# Tuning a nanobody against a Lactobacillus PRD domain

The target, a PRD domain-containing protein from Lactobacillus: MIGLLTETKEKIEVLKKAEKADDKGIRFIQEIDKDFKNSNPYKVEMLLIHLLMVFERAKNNETVDTMPEELWQQITHKKSFSKANKYWKSIQDRVPYKINESEKQYVIMHLVNVISEGND

The starting nanobody: QVQLVESGGGLVQAGGSLRLSCAASGRTFSTQIMGWFRQAPGKEREIVGAIWIAGDLTYYADSVRGRVTISRDYAQNTVYLQMNSLKPEDTAVYYCAAAGRLLPRGSLTPENFDYWGQGTQVTVSS

A model of the two together, with the target as the first chain:
Amino acid sequence: MIGLLTETKEKIEVLKKAEKADDKGIRFIQEIDKDFKNSNPYKVEMLLIHLLMVFERAKNNETVDTMPEELWQQITHKKSFSKANKYWKSIQDRVPYKINESEKQYVIMHLVNVISEGND
Amino acid sequence: QVQLVESGGGLVQAGGSLRLSCAASGRTFSTQIMGWFRQAPGKEREIVGAIWIAGDLTYYADSVRGRVTISRDYAQNTVYLQMNSLKPEDTAVYYCAAAGRLLPRGSLTPENFDYWGQGTQVTVSS
């Protein structure tokens, strides 16, 4: 695994030991990591850890607050939004848990951040 | 547990600038939002601005809009508050805060933040 820092792997193991991440969630983020080998590894870490937290919330039937409309509008106006949205659509059927619209919007926020490598 | 330490406060003339820093350590991967608050003598602690984990998503209170910028150094887990065109009414203790859950703009109040720094004094003389 080239895109993950040693400390990122350690954080994932902490979550696994605390039963805050499971094998299917971890396998999913490992596959996503392969798509971002040339991205900023700190931003990739944020995305992957966020995804594990989304999955834990889904498992526990927990909800998140609706993304503020003003923030969503800022996200949709980023140069990388189109690529981030297209990427999400390409992976959404493989997501191991059902997620709602607000969680999707926060995931897209992270994707915009990772894809924006100096081009926004 | 997340530990936050502010620095960069001090005495400055009106019209001047300061940059505050907030260094985060501990389980920082669990934070979703970082905020800057301030508390003037005799007043309630109030939001100055916030940055959601994406780094480019920011909010600024109307009283400081156009005069402050929040930015983040991902590698050093540090958030900055750049303050320009400072006014005597900006005099306050400035606090860095973090929350482990996603907060909308209308929920940027002190009770919704889980972790706090010790504060750093900013004094703007006339």

The site is mostly helical, with hydrophobic target residues such as Met46, Ile49, Leu71 and Met109 and acidic ones such as Asp65 and Glu70. The binder reaches it with all three CDR loops and two framework residues, Tyr74 and Ala75. Numbering is sequential along each chain, not by an antibody scheme.

Every structure and outcome here is a model's prediction, not an experimental measurement. Each step changes the template, meaning the best design so far, and is compared with it.

## Step 1

Q: How does changing the binder's arginine 27 to tyrosine, isoleucine 53 to tyrosine and leucine 57 to arginine rate for predicted binding?

A: Harmful, most likely, so the template stays. The model cannot place this variant with confidence. In CDR1, Arg27 only grazes target Val14, but in CDR2, Ile53 rests on target Met46 and Leu57 on Leu71, Gln74, Ile75 and Met109. A charge may suit that largely oily patch poorly, though any of the changes could be responsible.

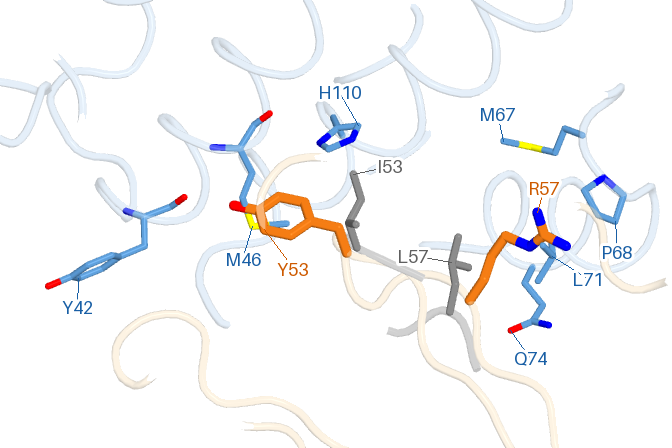
Tyr53 and Arg57 overlaid on the template's pose near target Met46, Leu71 and Gln74, with old side chains gray, new ones orange and target residues blue. Here and below, any dashes link polar atoms that lie close in one sampled model; the text counts only contacts that most of the models share.

## Step 2

Q: Which way does predicted affinity move with glycine 55 to alanine in CDR2?

A: Sharply upward, and this becomes the template. Gly55 has no steady contact, whereas Ala55 packs against target Ile75 and Met109. Its backbone and that of binder Asp56 hydrogen-bond to target Lys78. A few contacts elsewhere go, including binder Tyr74's hydrogen bond to target Asn113. The added methyl probably fills a small hydrophobic gap and may also steady the loop.

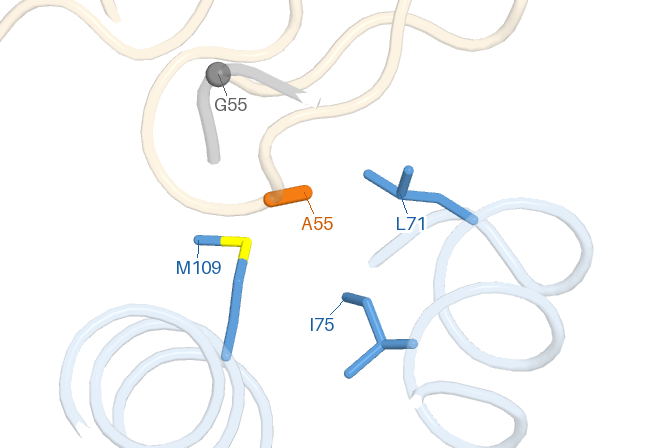
Glycine 55 to alanine beside target Leu71, Ile75 and Met109, with the old binder overlaid on the new pose.

## Step 3

Q: With alanine 54 to isoleucine, aspartate 56 to asparagine and leucine 102 to methionine, is the binder predicted to be less sticky?

A: Yes, much less sticky in the model, and the changes are dropped. No reliable pose emerges. In the template, Ala54 sits against target Met109 and His110, while CDR3's Leu102 nestles among target Met67, Pro68, Leu71, Tyr106 and Met109. Reshaping both together may spoil a close fit.

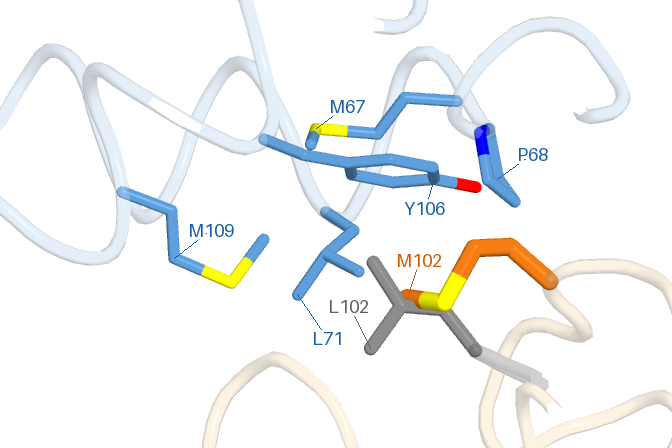
Leucine 102 to methionine among target Met67, Pro68, Leu71, Tyr106 and Met109.

## Step 4

Q: Does alanine 54 to leucine, with leucine 102 to methionine, strengthen the binder's predicted hold?

A: No, predicted binding gets far weaker, and the template stands. The pose is again uncertain, this time with Asp56 intact. That points to position 54, position 102 or both. Methionine is hydrophobic, but its flexible, unbranched chain may fill this pocket less well than leucine.

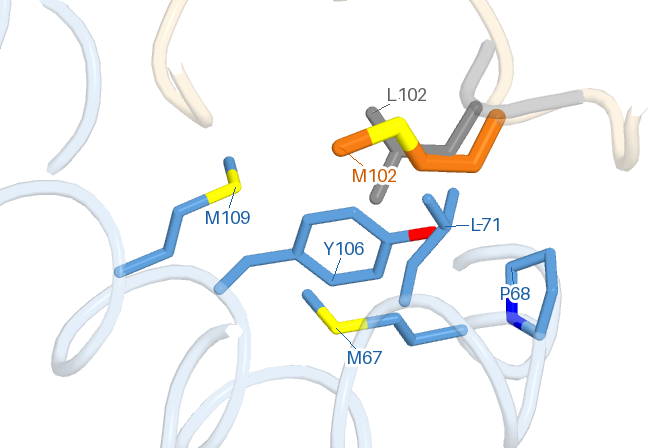
Methionine in place of binder Leu102, with target Met67, Pro68, Leu71, Tyr106 and Met109.

## Step 5

Q: How do phenylalanine 29 to isoleucine and glutamine 32 to serine, both in CDR1, rate?

A: Harmful to predicted binding, so neither is kept. Phe29 lies on target Ile49 and Met53, and Gln32 brushes target Tyr106 and Met109. Neither replacement holds a steady contact. The smaller side chains probably fall short of the surface.

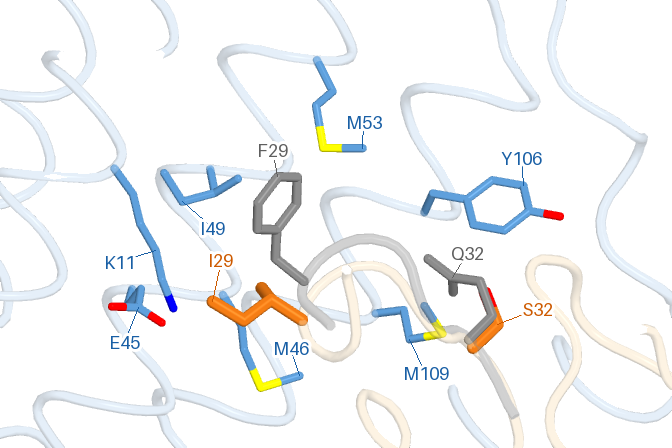
Phenylalanine 29 to isoleucine and glutamine 32 to serine, near target Ile49, Met53, Tyr106 and Met109.

## Step 6

Q: Where does computed affinity go with arginine 101 to isoleucine in CDR3?

A: Steeply downward in the model, and Arg101 stays. This single change leaves no dependable pose. Arg101 forms a salt bridge with target Asp65 in the starting design but only skims it in this template, so contacts alone do not explain so large a loss. Its positive charge may matter even at a distance.

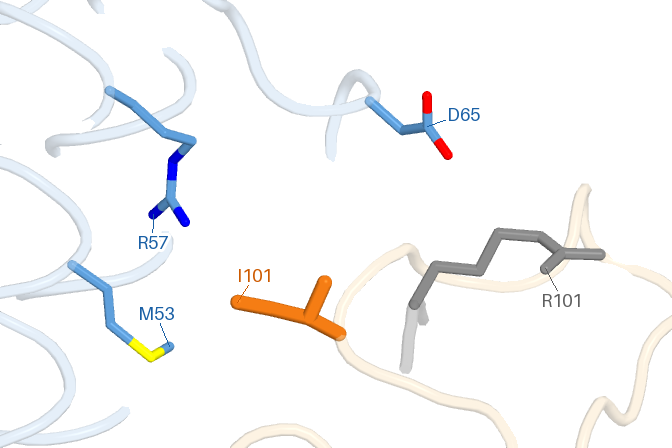
Arginine 101 to isoleucine, overlaid on the template's pose near target Met53, Arg57 and Asp65.

## Step 7

Q: Do arginine 105 to threonine and serine 107 to glycine, both in CDR3, make the modelled binder less sticky?

A: No, it is predicted to be stickier, and both changes join the template. Arg105 hydrogen-bonds to target Glu70 through its backbone. Thr105 keeps that bond, adds a side-chain one and packs against the glutamate, as suits a short residue with a hydroxyl. Position 107 makes no steady contact either way, though glycine could help by altering the loop.

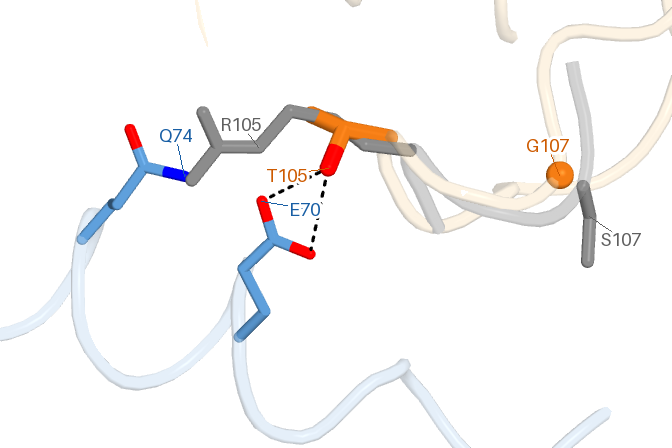
Arginine 105 to threonine and serine 107 to glycine, with target Glu70 and Gln74.

## Step 8

Q: Do alanine 54 to glycine, arginine 101 to tyrosine and leucine 102 to asparagine tighten predicted binding?

A: No, it is expected to be far weaker, and all are discarded. The model finds no convincing pose. The variant removes the methyl beside target Met109 and His110, takes away the charge near target Asp65 and puts a polar amide in Leu102's hydrophobic pocket. Each is a plausible cause.

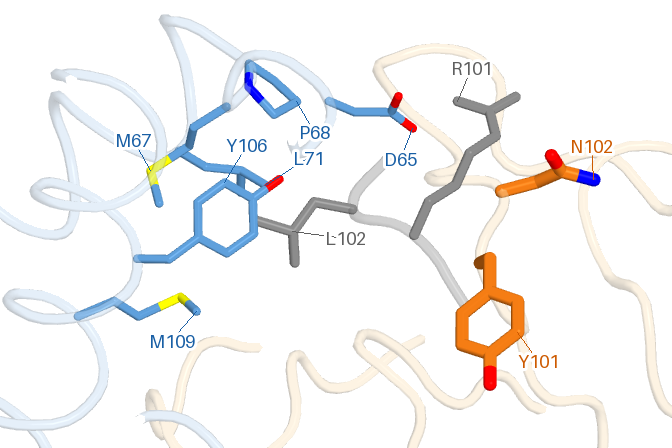
Binder Tyr101 and Asn102 overlaid on the template's pose, near target Asp65, Met67, Leu71 and Tyr106.

## Step 9

Q: What is the verdict on phenylalanine 29 to tyrosine, leucine 57 to isoleucine and glycine 100 to arginine?

A: Beneficial for predicted binding, and all three carry forward. Tyr29 keeps a ring on target Ile49 and Met53, and Ile57 keeps the packing on target Gln74 and Lys78. Arg100, in CDR3, finds no steady partner. Its neighbor Arg101 regains the salt bridge to target Asp65, which may explain the gain, although Thr105 loses its packing on target Glu70.

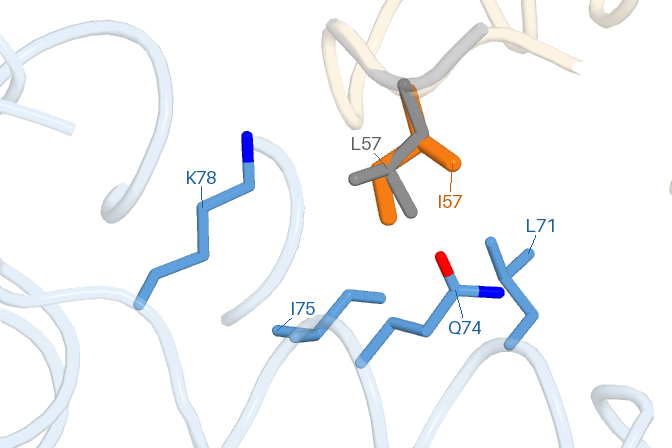
Leucine 57 to isoleucine beside target Leu71, Gln74, Ile75 and Lys78.

## Step 10

Q: Which direction does predicted affinity take with serine 30 to isoleucine, tryptophan 52 to tyrosine and isoleucine 53 to leucine?

A: Upward, giving a new template. The direct contacts hardly differ: position 30 has no steady partner, Tyr52 takes over tryptophan's place on target Leu71, and position 53 still grazes target Met46 and Asn113. Elsewhere, Ala54's backbone gains a hydrogen bond to target Asn113, and Thr105 packs on target Glu70 again. Ala55 loses target Ile75, and Asp56 loses its bond to target Lys78. CDR2 may simply be seated better overall.

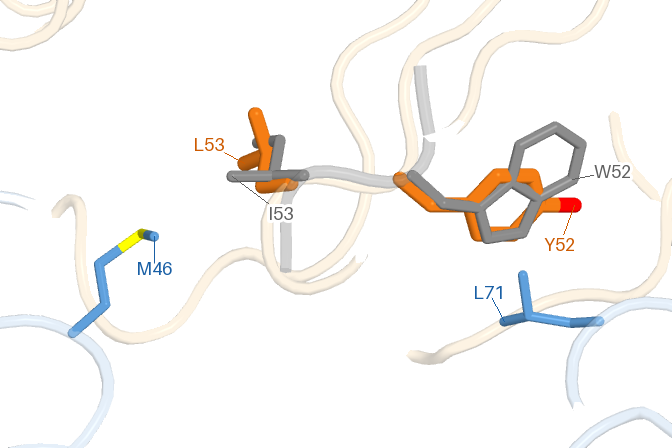
Tryptophan 52 to tyrosine and isoleucine 53 to leucine, with target Met46 and Leu71.

## Step 11

Q: With tyrosine 29 to phenylalanine, leucine 53 to alanine and proline 104 to glycine, does predicted stickiness fall?

A: Yes, greatly, so the template is unchanged. Phe29 and Ala53 keep their predecessors' contacts. In CDR3, Gly104 only brushes target Pro68, where proline packs, and Ala55 slips off target Met109. Lost packing and a floppier loop may outweigh binder Tyr74's renewed hydrogen bond to target Asn113.

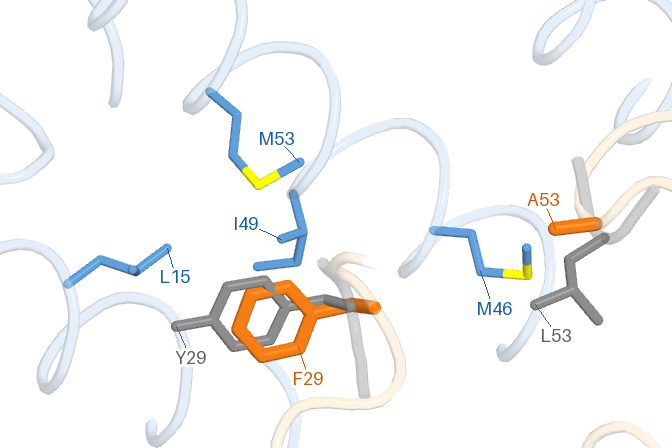
Tyrosine 29 to phenylalanine and leucine 53 to alanine, near target Leu15, Met46, Ile49 and Met53.

## Step 12

Q: Do aspartate 56 to asparagine, arginine 101 to glutamate and proline 104 to alanine strengthen the modelled grip?

A: No, predicted binding is much weaker, and none is kept. Asn56 remains at the fringe of the interface, and Ala104 still packs on target Pro68. Glu101, however, puts a negative charge beside target Asp65. Trading a salt bridge for repulsion is the likeliest cause, in line with step 6.

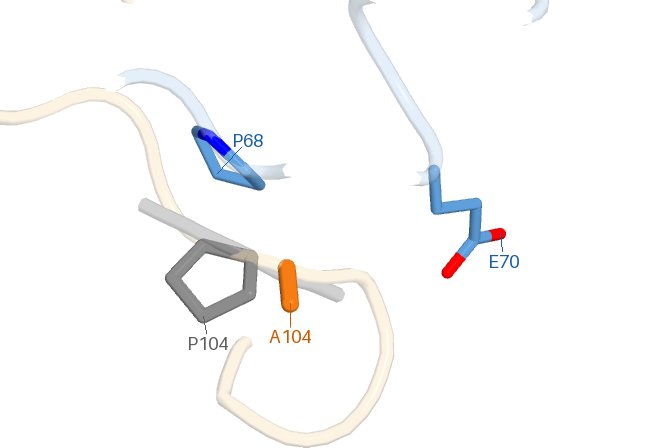
Proline 104 to alanine beside target Pro68 and Glu70.

## Step 13

Q: How does aspartate 56 to tyrosine rate on its own?

A: Harmful, the model predicts, so Asp56 remains. Aspartate only skims target Lys78 and Asn113, while tyrosine reaches out to pack on target Asn119. Meanwhile, Ala54's backbone loses its hydrogen bond to target Asn113. The new contact seems to cost a more useful one.

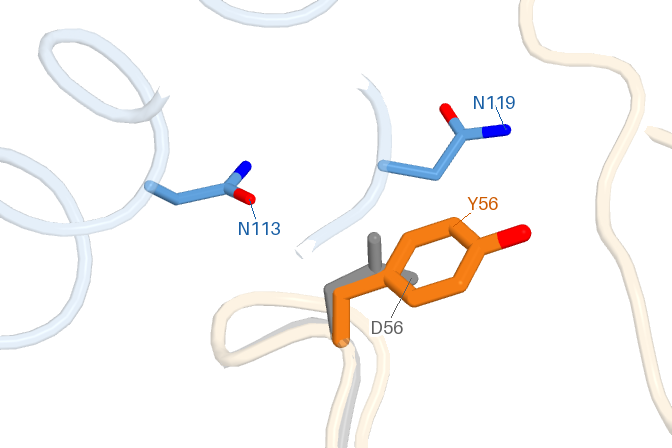
Aspartate 56 to tyrosine, with target Asn113 and Asn119.

## Step 14

Q: How does expected affinity shift with alanine 54 to leucine, aspartate 56 to leucine and arginine 101 to valine?

A: Far downward in the model, and the template holds. The variant has no trustworthy pose. Valine cannot form a salt bridge with target Asp65, and step 6 suggests that losing the arginine could be enough. The effect of the two leucines near target Asn113 cannot be separated out.

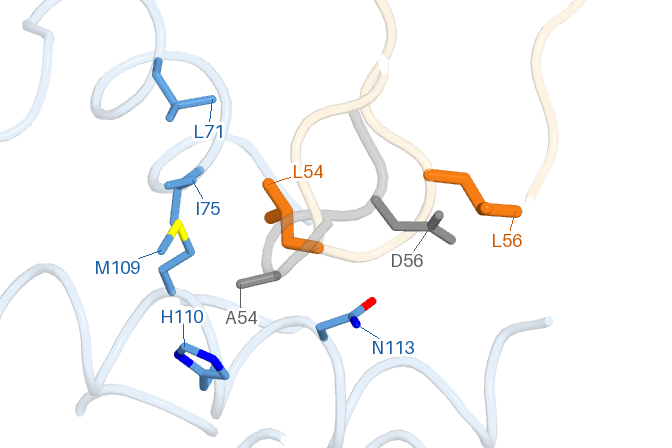
Binder Leu54 and Leu56 overlaid on the template's pose, near target Met109, His110 and Asn113.

## Step 15

Q: With alanine 54 to histidine, leucine 103 to methionine and proline 104 to glutamine, is the binder predicted to be less sticky?

A: No, about equally sticky in the model, so the template stays. His54 keeps target Met109 and His110 and adds Met46, but lacks the backbone bond to Asn113. Met103 grazes target Pro68 as leucine does. Gln104 packs on target Pro68 and Glu70 and hydrogen-bonds to Glu70's backbone. Gains and losses may cancel. Evidently position 54 can hold a larger residue, and proline is not essential at 104.

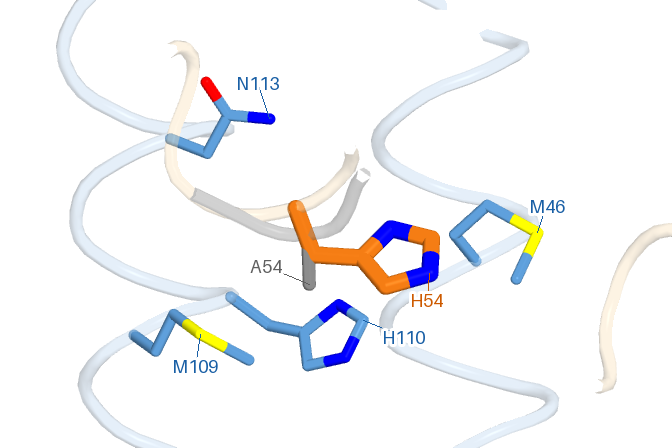
Alanine 54 to histidine among target Met46, Met109, His110 and Asn113.

## Step 16

Q: Do tyrosine 29 to valine, leucine 53 to phenylalanine and arginine 101 to glycine strengthen the predicted hold?

A: No, predicted binding gets far weaker, and the changes are set aside. The model cannot settle on a pose. The variant gives up the ring on target Ile49 and Met53, adds bulk near target Met46 and removes the partner of target Asp65. Any of these could contribute.

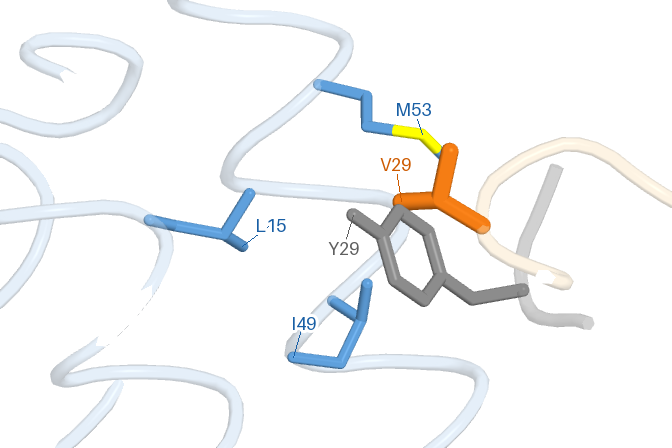
Tyrosine 29 to valine, overlaid on the template's pose near target Leu15, Ile49 and Met53.

## What this target wants

The best design combines steps 2, 7, 9 and 10. It has a confidently modelled interface and is predicted to bind far better than the starting nanobody.

Its sequence: QVQLVESGGGLVQAGGSLRLSCAASGRTYITQIMGWFRQAPGKEREIVGAIYLAADITYYADSVRGRVTISRDYAQNTVYLQMNSLKPEDTAVYYCAAARRLLPTGGLTPENFDYWGQGTQVTVSS

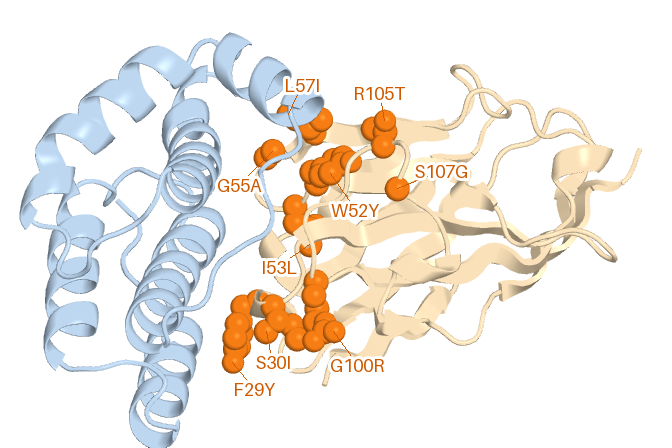
The whole final complex, with the target pale blue, the binder pale orange and side chains that differ from the start as orange spheres.

The clearest lessons come from single changes. The predictions favor alanine over glycine at binder position 55, against target Met109, and a positive arginine at 101, facing target Asp65.

In CDR2, they also favor Tyr52 and Ile57 on the hydrophobic surface around target Leu71, and Ala54 against target Met109 and His110 with its backbone bonded to Asn113. In CDR3, Leu102 fills the pocket around target Met67 and Tyr106, Pro104 rests on target Pro68, and Thr105 offers a hydroxyl to target Glu70. An aromatic ring at 29 covers target Ile49 and Met53. Support for these choices comes from grouped changes, so it is less certain. Framework Tyr74 and Ala75 pack around target Tyr42 but remain untested.

Above all, the predictions argue against replacing Arg101 with anything neutral or acidic, and they also disfavor tyrosine at 56. More tentatively, avoid aliphatic residues at 29, aromatic ones at 53, a charge at 57 and methionine or asparagine at 102.